# Antibody Fv variants against an HMA domain-containing protein

The target was an HMA domain-containing protein from Nocardioidaceae.

Target sequence: MSVQFEVRIDGMTCNRCVESVTNALGDLDGVHGVEVDLNPGAVSSARVTADQQLEPRVLRSTLAKAGFSIAREP

Starting Fv, numbered sequentially along each chain: VH: QITLKESGPTLVKPTQTLTLTCTFSGFVLNSFFYELSWIRQPPGKALEWLALISGIGSQYNNPSLKSRLTVTKDTSKNQVVLTMTNMDPVDTATYYCARDDLSYAFDYWGQGTLVTVSS VL: DIQMTQSPSSLSTSVGDRVTITCRASQGIISIFAWYQQKPGKAPKLLIYEASNKESGVASRFSGSGSGTDFTFTISSLQPEDVATYFCQQEDGHSDTFGQGTKLEIK

Folding the sequences together gives this model.
């Protein structure tokens, strides 16, 4: 059974950022798809399709290594 | 409005097990956006992180105390419970629960509860 | 585990002075670093997250900077209400570690 969840991301400015996030999240075990909604100068998002919800700390560290941070809840 | 409040005994004897409850409101701990941690501070000393539980139920414990700590949650009651075994006078401290969002910071804290361990 | 060494352990200075507090990590830290203010009898209050971002409602005189192993917290002009103990904090993906604290006083 797969699940879908959204990660709000700070620091995305261009299409290279989209590639970086897509590759970083997509390389995680159990991830089947990543769809990025780029919003330069604001909060972007990635919609992740995976076998199960991923650990929050795994998402944080994965994005941080790629140069991005998880945006805070509004 | 987001609030957290610690409750439980204020005096325990050496070797007893401490059970503390964090009751919170204004957010839900059934998502992967938030984690809830227990942090203690001996009188006049530094903060020491103890353990956390995530919205999806994952637990992480301070390695130096790992065998003594259990954290559970009851999402329907908005409660997280810390159990700490084999209490010793050196464990006398103020115990806090605190919320961590995925931005890597403890943004909301309870007021803390002082737990004294003595005969 | 990452060790956090905070300095100085205490500092006494005058209203209006610039205050600088540092934390050094035993290993490089990518982005997970925060600063807290704690007044006696109160829980800590978050001031700075991700090394340099001010929390909502935090006065403009507070700032943070740094990366890797060296992190700095600055109060540009000390005010009487800033008397408190200040702590740094990092997260390494498995656990959190706090610095020992800096007690800040006014002469």
């Amino acid at each position: 059974m797969s699940v879908q969840f959204e990660v709000r991301i700070d620091g995305m400015t261009c299409n290279r950022c989209v590639e970086s996030v897509t590759n970083a999240l997509g390389d995680l075990d159990g991830v089947h798809g990543v769809e990025v909604d780029l919003n330069p100068g604001a909060v972007s998002s990635a919609r992740v399709t995976a076998d199960q919800q991923l650990e929050p700390r795994v998402l944080r560290s994965t994005l941080a290594k790629a140069g991005f941070s998880i945006a805070r809840e509004p | 409005q987001i609030t957290l409040k610690e409750s439980g005994p204020t005096l325990v004897k050496p070797t007893q097990t401490l059970t503390l409850t964090c009751t919170f409101s204004g957010f839900v701990l059934n998502s992967f956006f938030y984690e809830l941690s227990w942090i203690r501070q001996p009188p006049g000393k530094a903060l020491e992180w103890l353990a956390l539980i995530s919205g999806i139920g994952s637990q992480y414990n301070n390695p130096s105390l790992k065998s003594r700590l259990t954290v559970t949650k009851d999402t329907s009651k908005n409660q997280v419970v810390l159990t700490m075994t084999n209490m010793d006078p050196v464990d006398t401290a103020t115990y806090y629960c605190a919320r961590d969002d995925l931005s890597y910071a403890f943004d909301y804290w309870g007021q803390g509860t002082l737990v004294t361990v003595s005969s | 585990d990452i060790q956090m060494t905070q300095s100085p352990s205490s500092l006494s200075t005058s209203v209006g002075d610039r205050v600088t507090i540092t934390c050094r990590a035993s290993q490089g830290i990518i982005s997970i670093f925060a600063w807290y203010q704690q007044k006696p009898g109160k829980a800590p209050k978050l001031l700075i997250y991700e090394a340099s971002n001010k929390e909502s409602g935090v006065a403009s005189r507070f700032s943070g900077s740094g990366s890797g192993t060296d992190f700095t917290f600055t109060i540009s002009s000390l005010q009487p209400e800033d008397v408190a103990t200040y702590f740094c904090q990092q997260e390494d993906g498995h656990s959190d570690t706090f610095g020992q604290g800096t007690k800040l006083e006014i002469k």

All structures and outcomes below were computed, and none was confirmed by experiment.

## VH F33W

VH Phe33, in CDR-H1, lay against target Glu73 and was enlarged to tryptophan. The calculation rated the variant about level with the starting design, which remained the parent sequence. Trp33 rested on target Val7 and Ile70 instead. These nonpolar partners suit an indole ring, but exchanging one contact site for another apparently brought no net gain.

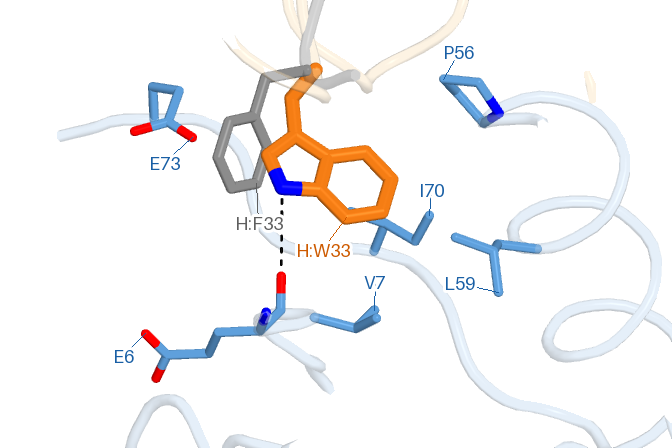
VH F33W, with the old side chain in gray, the new one in orange and target residues, including Val7, Ile70 and Glu73, in blue. Dashes in these pictures mark polar contacts in a single prediction; a bond that most other predictions lack is treated as absent in the text.

## VH D101T, VH L102K and VL S31T

In CDR-H3, VH Asp101 formed a salt bridge with target Arg72, and VH Leu102 sat against target Pro56, Arg60 and Ile70. They became threonine and lysine, while VL Ser31, which grazed target Ala64 from CDR-L1, became threonine. The variant was disfavored by the calculation and set aside.

The complex could not be modelled reliably, so its contacts were unknown. Removing an acid and adding a base near target arginines plausibly spoiled the charge match, although no mutation was tested alone.

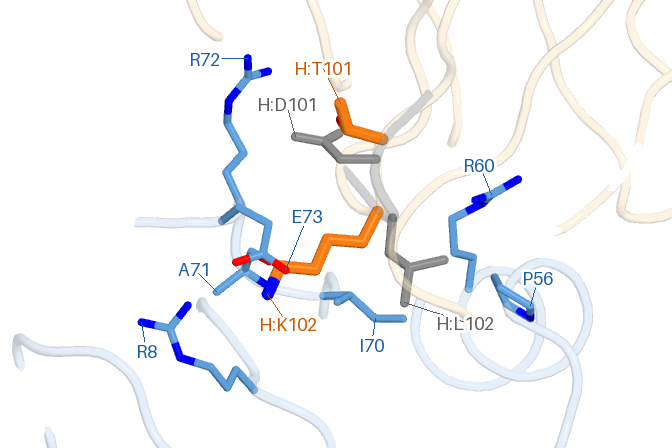
VH L102K and D101T, shown with target residues including Pro56, Arg60, Ile70 and Arg72.

## VH E35G and VL E91D

VH Glu35 in CDR-H1 became glycine, and VL Glu91 in CDR-L3 became aspartate. Each glutamate had leaned on target Arg57 and formed salt bridges with both Arg57 and Arg60. The modelled interface deteriorated, and the parent sequence was kept.

No dependable binding geometry emerged. Glycine removes a carboxylate and aspartate shortens the reach of another, so either mutation could have disrupted pairing with the arginines.

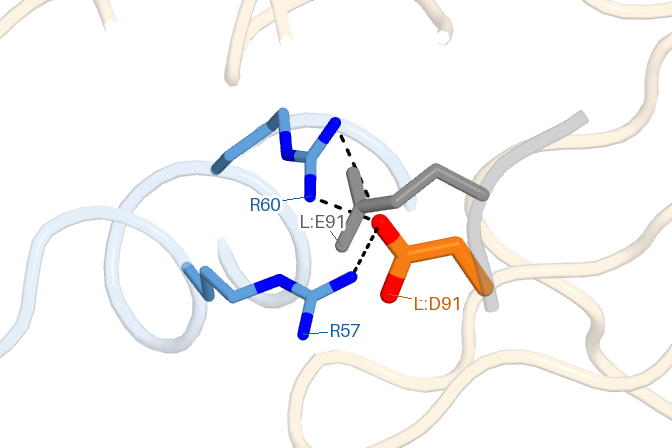
VL E91D beside target Arg57 and Arg60.

## VH S58N, VH S103P and VL H94Y

This variant put asparagine at VH 58 in CDR-H2, proline at VH 103 in CDR-H3 and tyrosine at VL 94 in CDR-L3. Previously, VH Ser58 hydrogen-bonded to target Glu55, VH Ser103 contacted target Arg72, and VL His94 only brushed target Arg57. The calculation favored the combination, which became the parent sequence.

VH Asn58 kept the hydrogen bond, and VL Tyr94 settled against target Arg57. VH Pro103 lay against target Arg60 and Ile70, with a backbone hydrogen bond to Arg60. Target Glu55 gained a hydrogen bond from VH Ser54 and contact with VH Tyr60, though it also came near the like-charged VH Glu35. VH Leu102 and Tyr104 lost their packing against target Arg60, as did VL Glu91 against Arg57. Proline may have stiffened the loop while tyrosine offered arginine a broader ring, but their contributions could not be separated here.

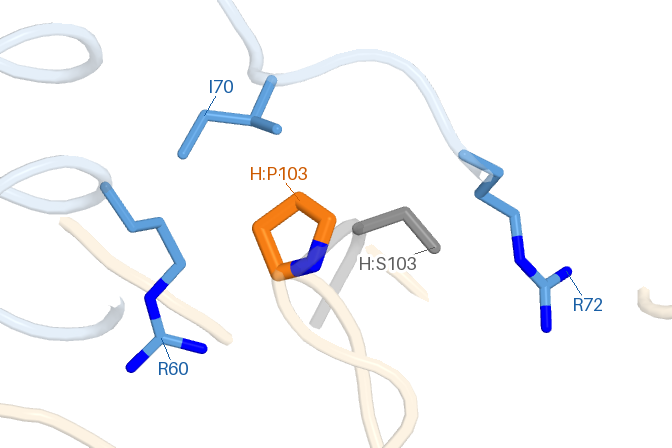
VH S103P with target Arg60, Ile70 and Arg72.

## VH I56Q and VH D101K

VH Ile56, which covered target Gln53 and Glu55 from CDR-H2, became glutamine. VH Asp101, the salt-bridge partner of target Arg72, became lysine. The calculation strongly disfavored the pair, and neither was kept.

The Fv could not be placed on the target with confidence. Charge reversal beside Arg72 was a likely cause, though making VH 56 polar may also have cost useful packing.

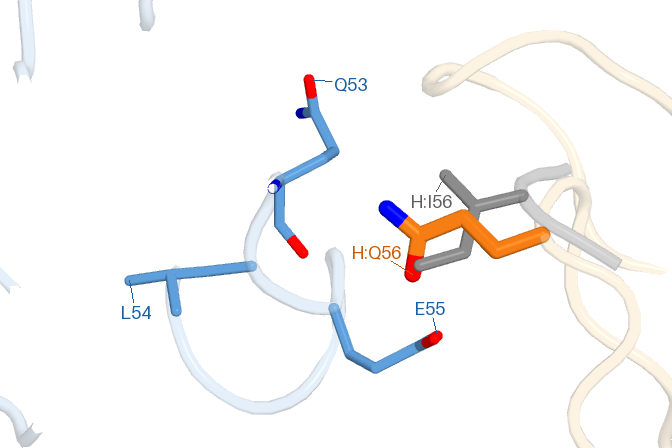
VH I56Q near target Gln53, Leu54 and Glu55.

## VL I30L

VL Ile30, in CDR-L1, contacted target Ala64 and Lys65 and was replaced by its isomer leucine. The modelled interface improved, and the mutation was carried forward.

Leu30 retained those partners and also reached Ser61 on the same target helix, while VH Leu102 regained contact with target Arg60. Leucine branches farther from the backbone than isoleucine, which probably let the same nonpolar bulk fit the helix surface more closely.

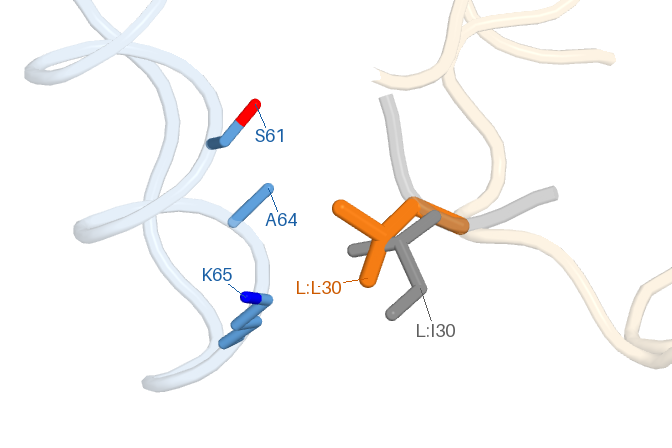
VL I30L alongside target Ser61, Ala64 and Lys65.

## VH F32M

VH Phe32, in CDR-H1, made only glancing contact with target Glu6, Val7, Gln53, Pro56 and Leu59 in the parent sequence. Changing it to methionine left the modelled interface about as good as before, so the variant was not adopted. Met32 skimmed the same residues apart from Val7, suggesting that flexibility alone did not tighten this loose patch.

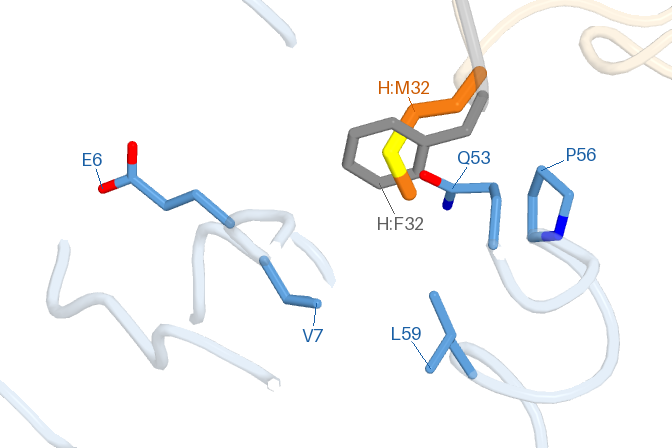
VH F32M with target Glu6, Val7, Gln53, Pro56 and Leu59.

## VH F32P, VH F33R and VL Y94R

Proline replaced the loosely engaged VH Phe32. Arginine replaced both VH Phe33, which lay against target Ile70 and Glu73, and VL Tyr94, which lay against target Arg57. The modelled interface deteriorated sharply, and the variant was dropped.

VH Pro32 contacted target Gln53 and Pro56, but VH Arg33 kept only Glu73, and VL Arg94 found no stable partner. Hydrogen bonds from VH Tyr60 to target Glu55 and from the VL Gly93 backbone to target Arg57 disappeared. Lost aromatic packing, added positive charge near Arg57 and a proline-constrained CDR-H1 could each have contributed.

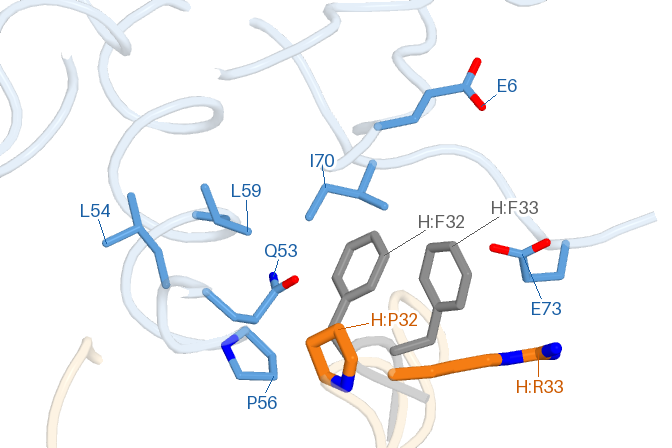
VH F32P and F33R among target residues including Gln53, Pro56, Ile70 and Glu73.

## VH Y104E and VL G93Y

VH Tyr104 in CDR-H3, only lightly in contact with target Arg60 and Ile70, became glutamate. VL Gly93 in CDR-L3, whose backbone hydrogen-bonded to target Arg57, became tyrosine. This variant was heavily disfavored by the calculation and discarded.

VH Glu104 lay along target Arg72 and formed a salt bridge with it, but VH Asp107 lost its own bridge to that residue. VL Tyr93 met target Val58 and Ser61, VL Ile32 gained Ser61 and Ala64, and VL Tyr94 shifted from Arg57 to Val58. The contacts did not readily explain so large a decline, although the new salt bridge merely replaced an old one and the added ring may have displaced CDR-L3.

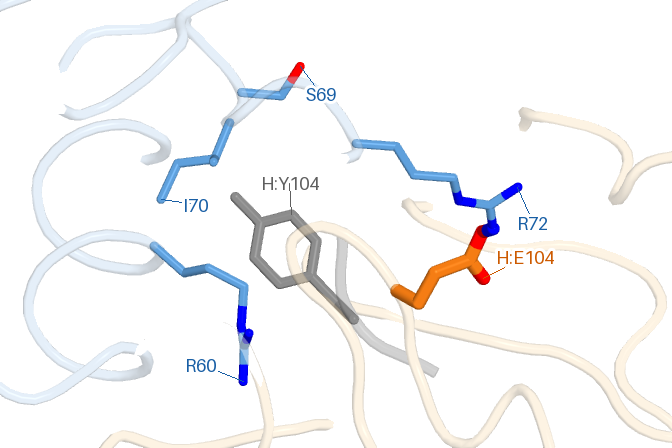
VH Y104E with target Arg60, Ser69, Ile70 and Arg72.

## VH D100W

VH Asp100, in CDR-H3, formed a salt bridge with target Arg57 and was mutated to tryptophan. A large deterioration of the modelled interface followed, so aspartate stayed.

Trp100 rested against target Arg57 and Arg60 but could not balance their charge, and VL Leu30 lost touch with target Ser61. This single mutation suggested that the site needed a compact acid more than extra contact surface.

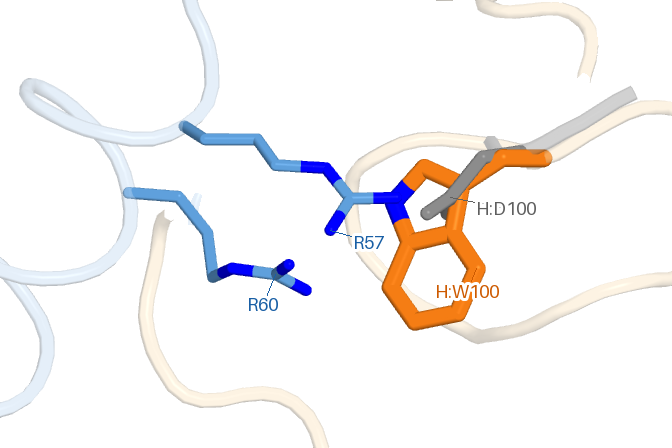
VH D100W next to target Arg57 and Arg60.

## VL Y94D

VL Tyr94, which lay against target Arg57, was changed to aspartate. The calculation disfavored the mutation, and the parent sequence stood.

Asp94 scarcely reached Arg57 and made no salt bridge. A new bridge from VH Glu35 to target Arg60 and contact between VL Ile32 and target Ala64 did not compensate. Aspartate was probably too short to use its complementary charge or to replace the ring's surface.

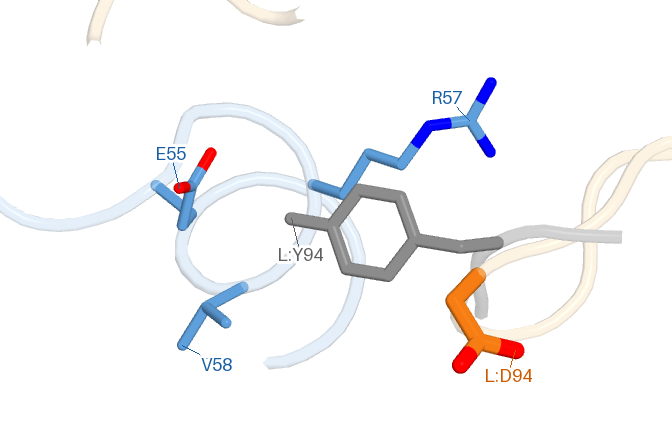
VL Y94D with target Glu55, Arg57 and Val58.

## VL I32Q and VL Y94Q

Glutamine replaced both VL Ile32, which contacted target Arg60 from CDR-L1, and VL Tyr94, which contacted target Arg57. The modelled interface deteriorated, and neither mutation was retained.

Each glutamine kept its predecessor's partner. VH Pro103 showed a backbone hydrogen bond to target Arg60 that the parent's model lacked, while VL Leu30 lost target Ser61. These small shifts gave no clear explanation, though flexible polar side chains may have packed less effectively than the originals.

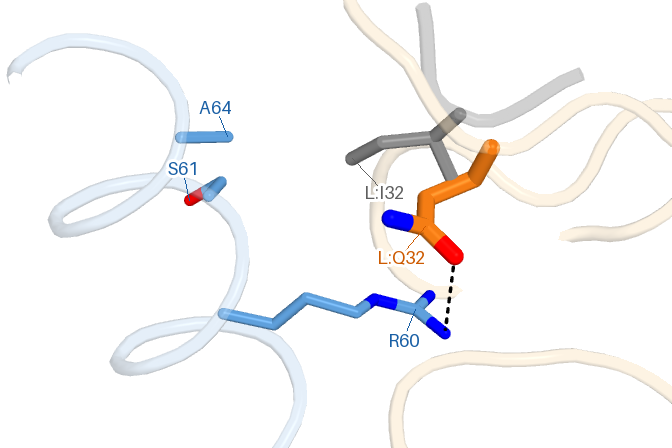
VL I32Q near target Arg60, Ser61 and Ala64.

## VL I32F

VL Ile32, in contact with target Arg60, was next enlarged to phenylalanine. The calculation showed no real preference, and isoleucine remained. Phe32 spread over target Arg60, Ser61 and Ala64, but VH Leu102 lost its packing against Arg60, so the gain and loss may have cancelled.

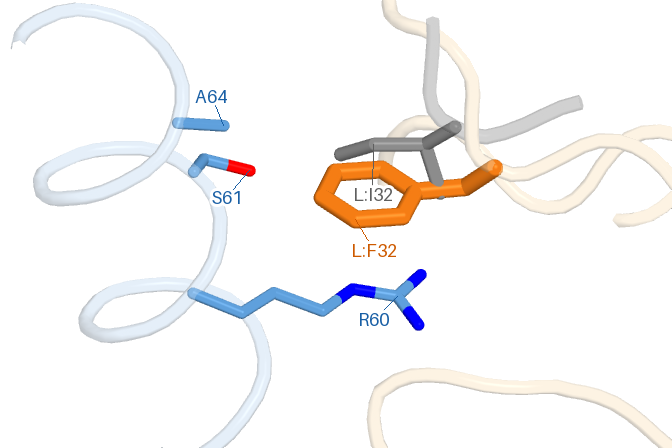
VL I32F near target Arg60, Ser61 and Ala64.

## VH F32M and VH F33W

The methionine and tryptophan mutations in CDR-H1 were now combined. In the parent sequence, VH Phe32 skimmed the target patch around Gln53, Pro56 and Leu59, and VH Phe33 contacted target Ile70 and Glu73. The pair was favored by the calculation and entered the parent sequence.

VH Met32 now sat against target Gln53 and Pro56, while VH Trp33 covered the nonpolar target residues Val7, Pro56, Leu59 and Ile70. Each mutation had been neutral alone, so the flexible methionine may have made room for the indole. However, F33W had been tested alone only in the starting design, and the intervening mutations could also have mattered.

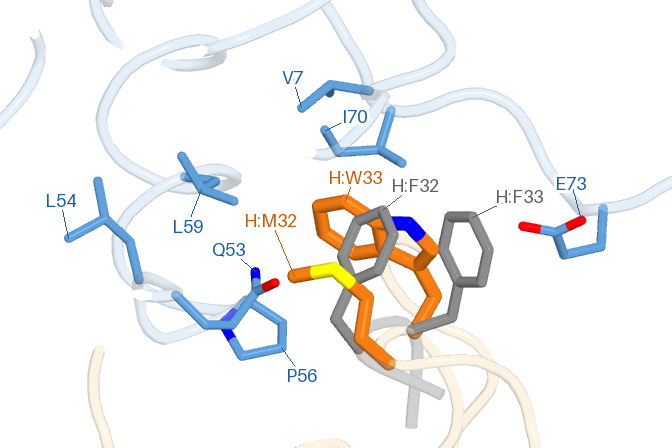
VH F33W and F32M with target residues including Val7, Gln53, Pro56, Leu59 and Ile70.

## VH Y104I and VL G93I

Isoleucine replaced both VH Tyr104 and VL Gly93. In this parent sequence, Tyr104 lay against target Arg72 and hydrogen-bonded to its backbone, while the Gly93 backbone bonded to target Arg57. The modelled interface improved, and both mutations were carried forward.

VH Ile104 kept contact with target Arg72, and VL Ile93 reached target Ser61. VH Pro103 gained contact with target Ala71 and a backbone hydrogen bond to Arg60, which also formed a salt bridge with VL Glu50. VL Glu91 lost its salt bridge to target Arg57 and its backbone bond to Arg60, and VL Tyr94 lost its packing against Arg57. Medium-sized nonpolar side chains seemed to suit these positions better than the earlier glutamate and tyrosine, though neither isoleucine was tested separately.

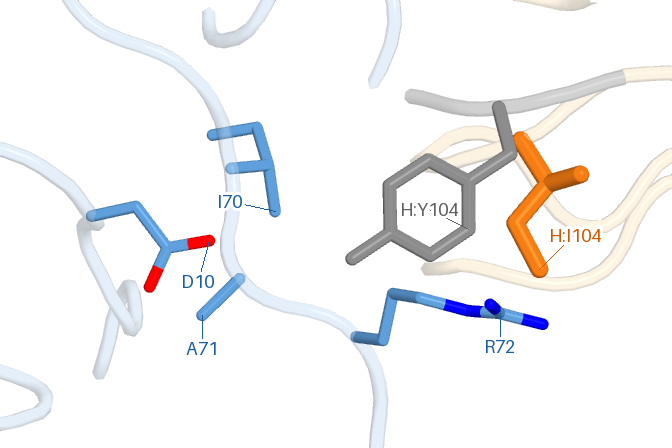
VH Y104I with target Asp10, Ile70, Ala71 and Arg72.

## VL D92Y

VL Asp92, in CDR-L3, hydrogen-bonded through its backbone to target Arg57 and was changed to tyrosine. The computed outcome was essentially unchanged, and the parent sequence was retained.

VL Tyr92 and Ile32 met target Ser61 as VL Leu30 left it. VL Glu91 traded packing against target Arg57 for a backbone hydrogen bond, and VH Asn58 gained packing against target Glu55. Contacts appeared to be mostly redistributed, and the acid may have been dispensable because it had formed no salt bridge.

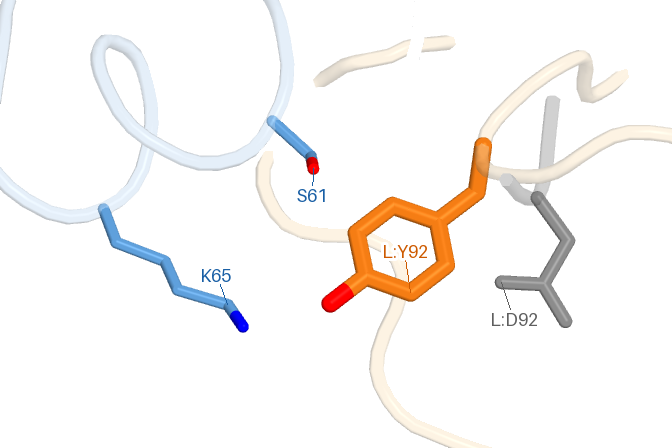
VL D92Y beside target Ser61 and Lys65.

## The resulting design

The best design carried VH F32M, F33W, S58N, S103P and Y104I with VL I30L, G93I and H94Y. The calculation favored it over the starting Fv by a wide margin, and its interface was predicted with confidence.

Final Fv: VH: QITLKESGPTLVKPTQTLTLTCTFSGFVLNSMWYELSWIRQPPGKALEWLALISGIGNQYNNPSLKSRLTVTKDTSKNQVVLTMTNMDPVDTATYYCARDDLPIAFDYWGQGTLVTVSS VL: DIQMTQSPSSLSTSVGDRVTITCRASQGILSIFAWYQQKPGKAPKLLIYEASNKESGVASRFSGSGSGTDFTFTISSLQPEDVATYFCQQEDIYSDTFGQGTKLEIK

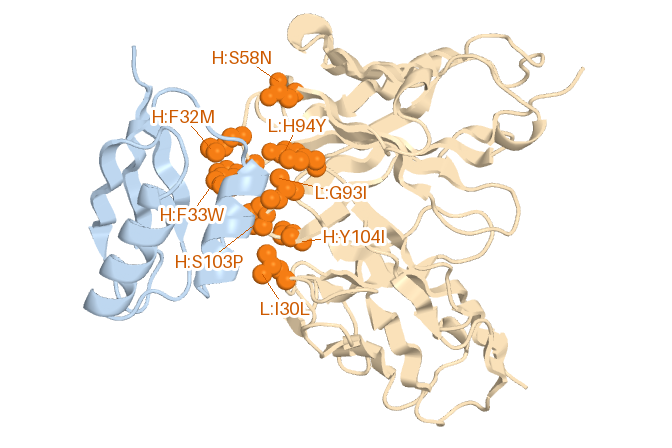
The whole final complex, with the target in pale blue, the Fv in pale orange and side chains that differ from the start as orange spheres.

## What the predictions favor against this target

The predictions favored acidic side chains around target Arg57 and Arg60. In the final model, VH Glu35, VH Asp100 and VL Asp96 paired with Arg57, while VL Glu50 and Glu91 paired with Arg60. The clearest evidence was for VH Asp100. Nearby, target Glu55 took hydrogen bonds from the neutral polar VH Ser54, Asn58 and Tyr60.

Around this charged center, the calculation preferred well-fitted nonpolar side chains. VH Met32 and Trp33 together covered the target patch around Val7, Pro56, Leu59 and Ile70, flanked by VH Ile56 and Leu102. VH Pro103 and Ile104 lined the target loop from Ile70 to Arg72, and VL Leu30 and Ile93 met the target helix around Ser61. Tyrosine was the preferred residue among those tried at VL 94, although its packing against target Arg57 did not persist in the final model.

The predictions argued against removing the acids that paired with target Arg57 and Arg60, and every variant that introduced lysine or arginine was disfavored, though always alongside other mutations. Extra acids did not help automatically, since both variants that exchanged a tyrosine for one were disfavored. Nor was bulk enough, as aromatic rings at VL 32 and VL 92 rearranged contacts without a predicted gain.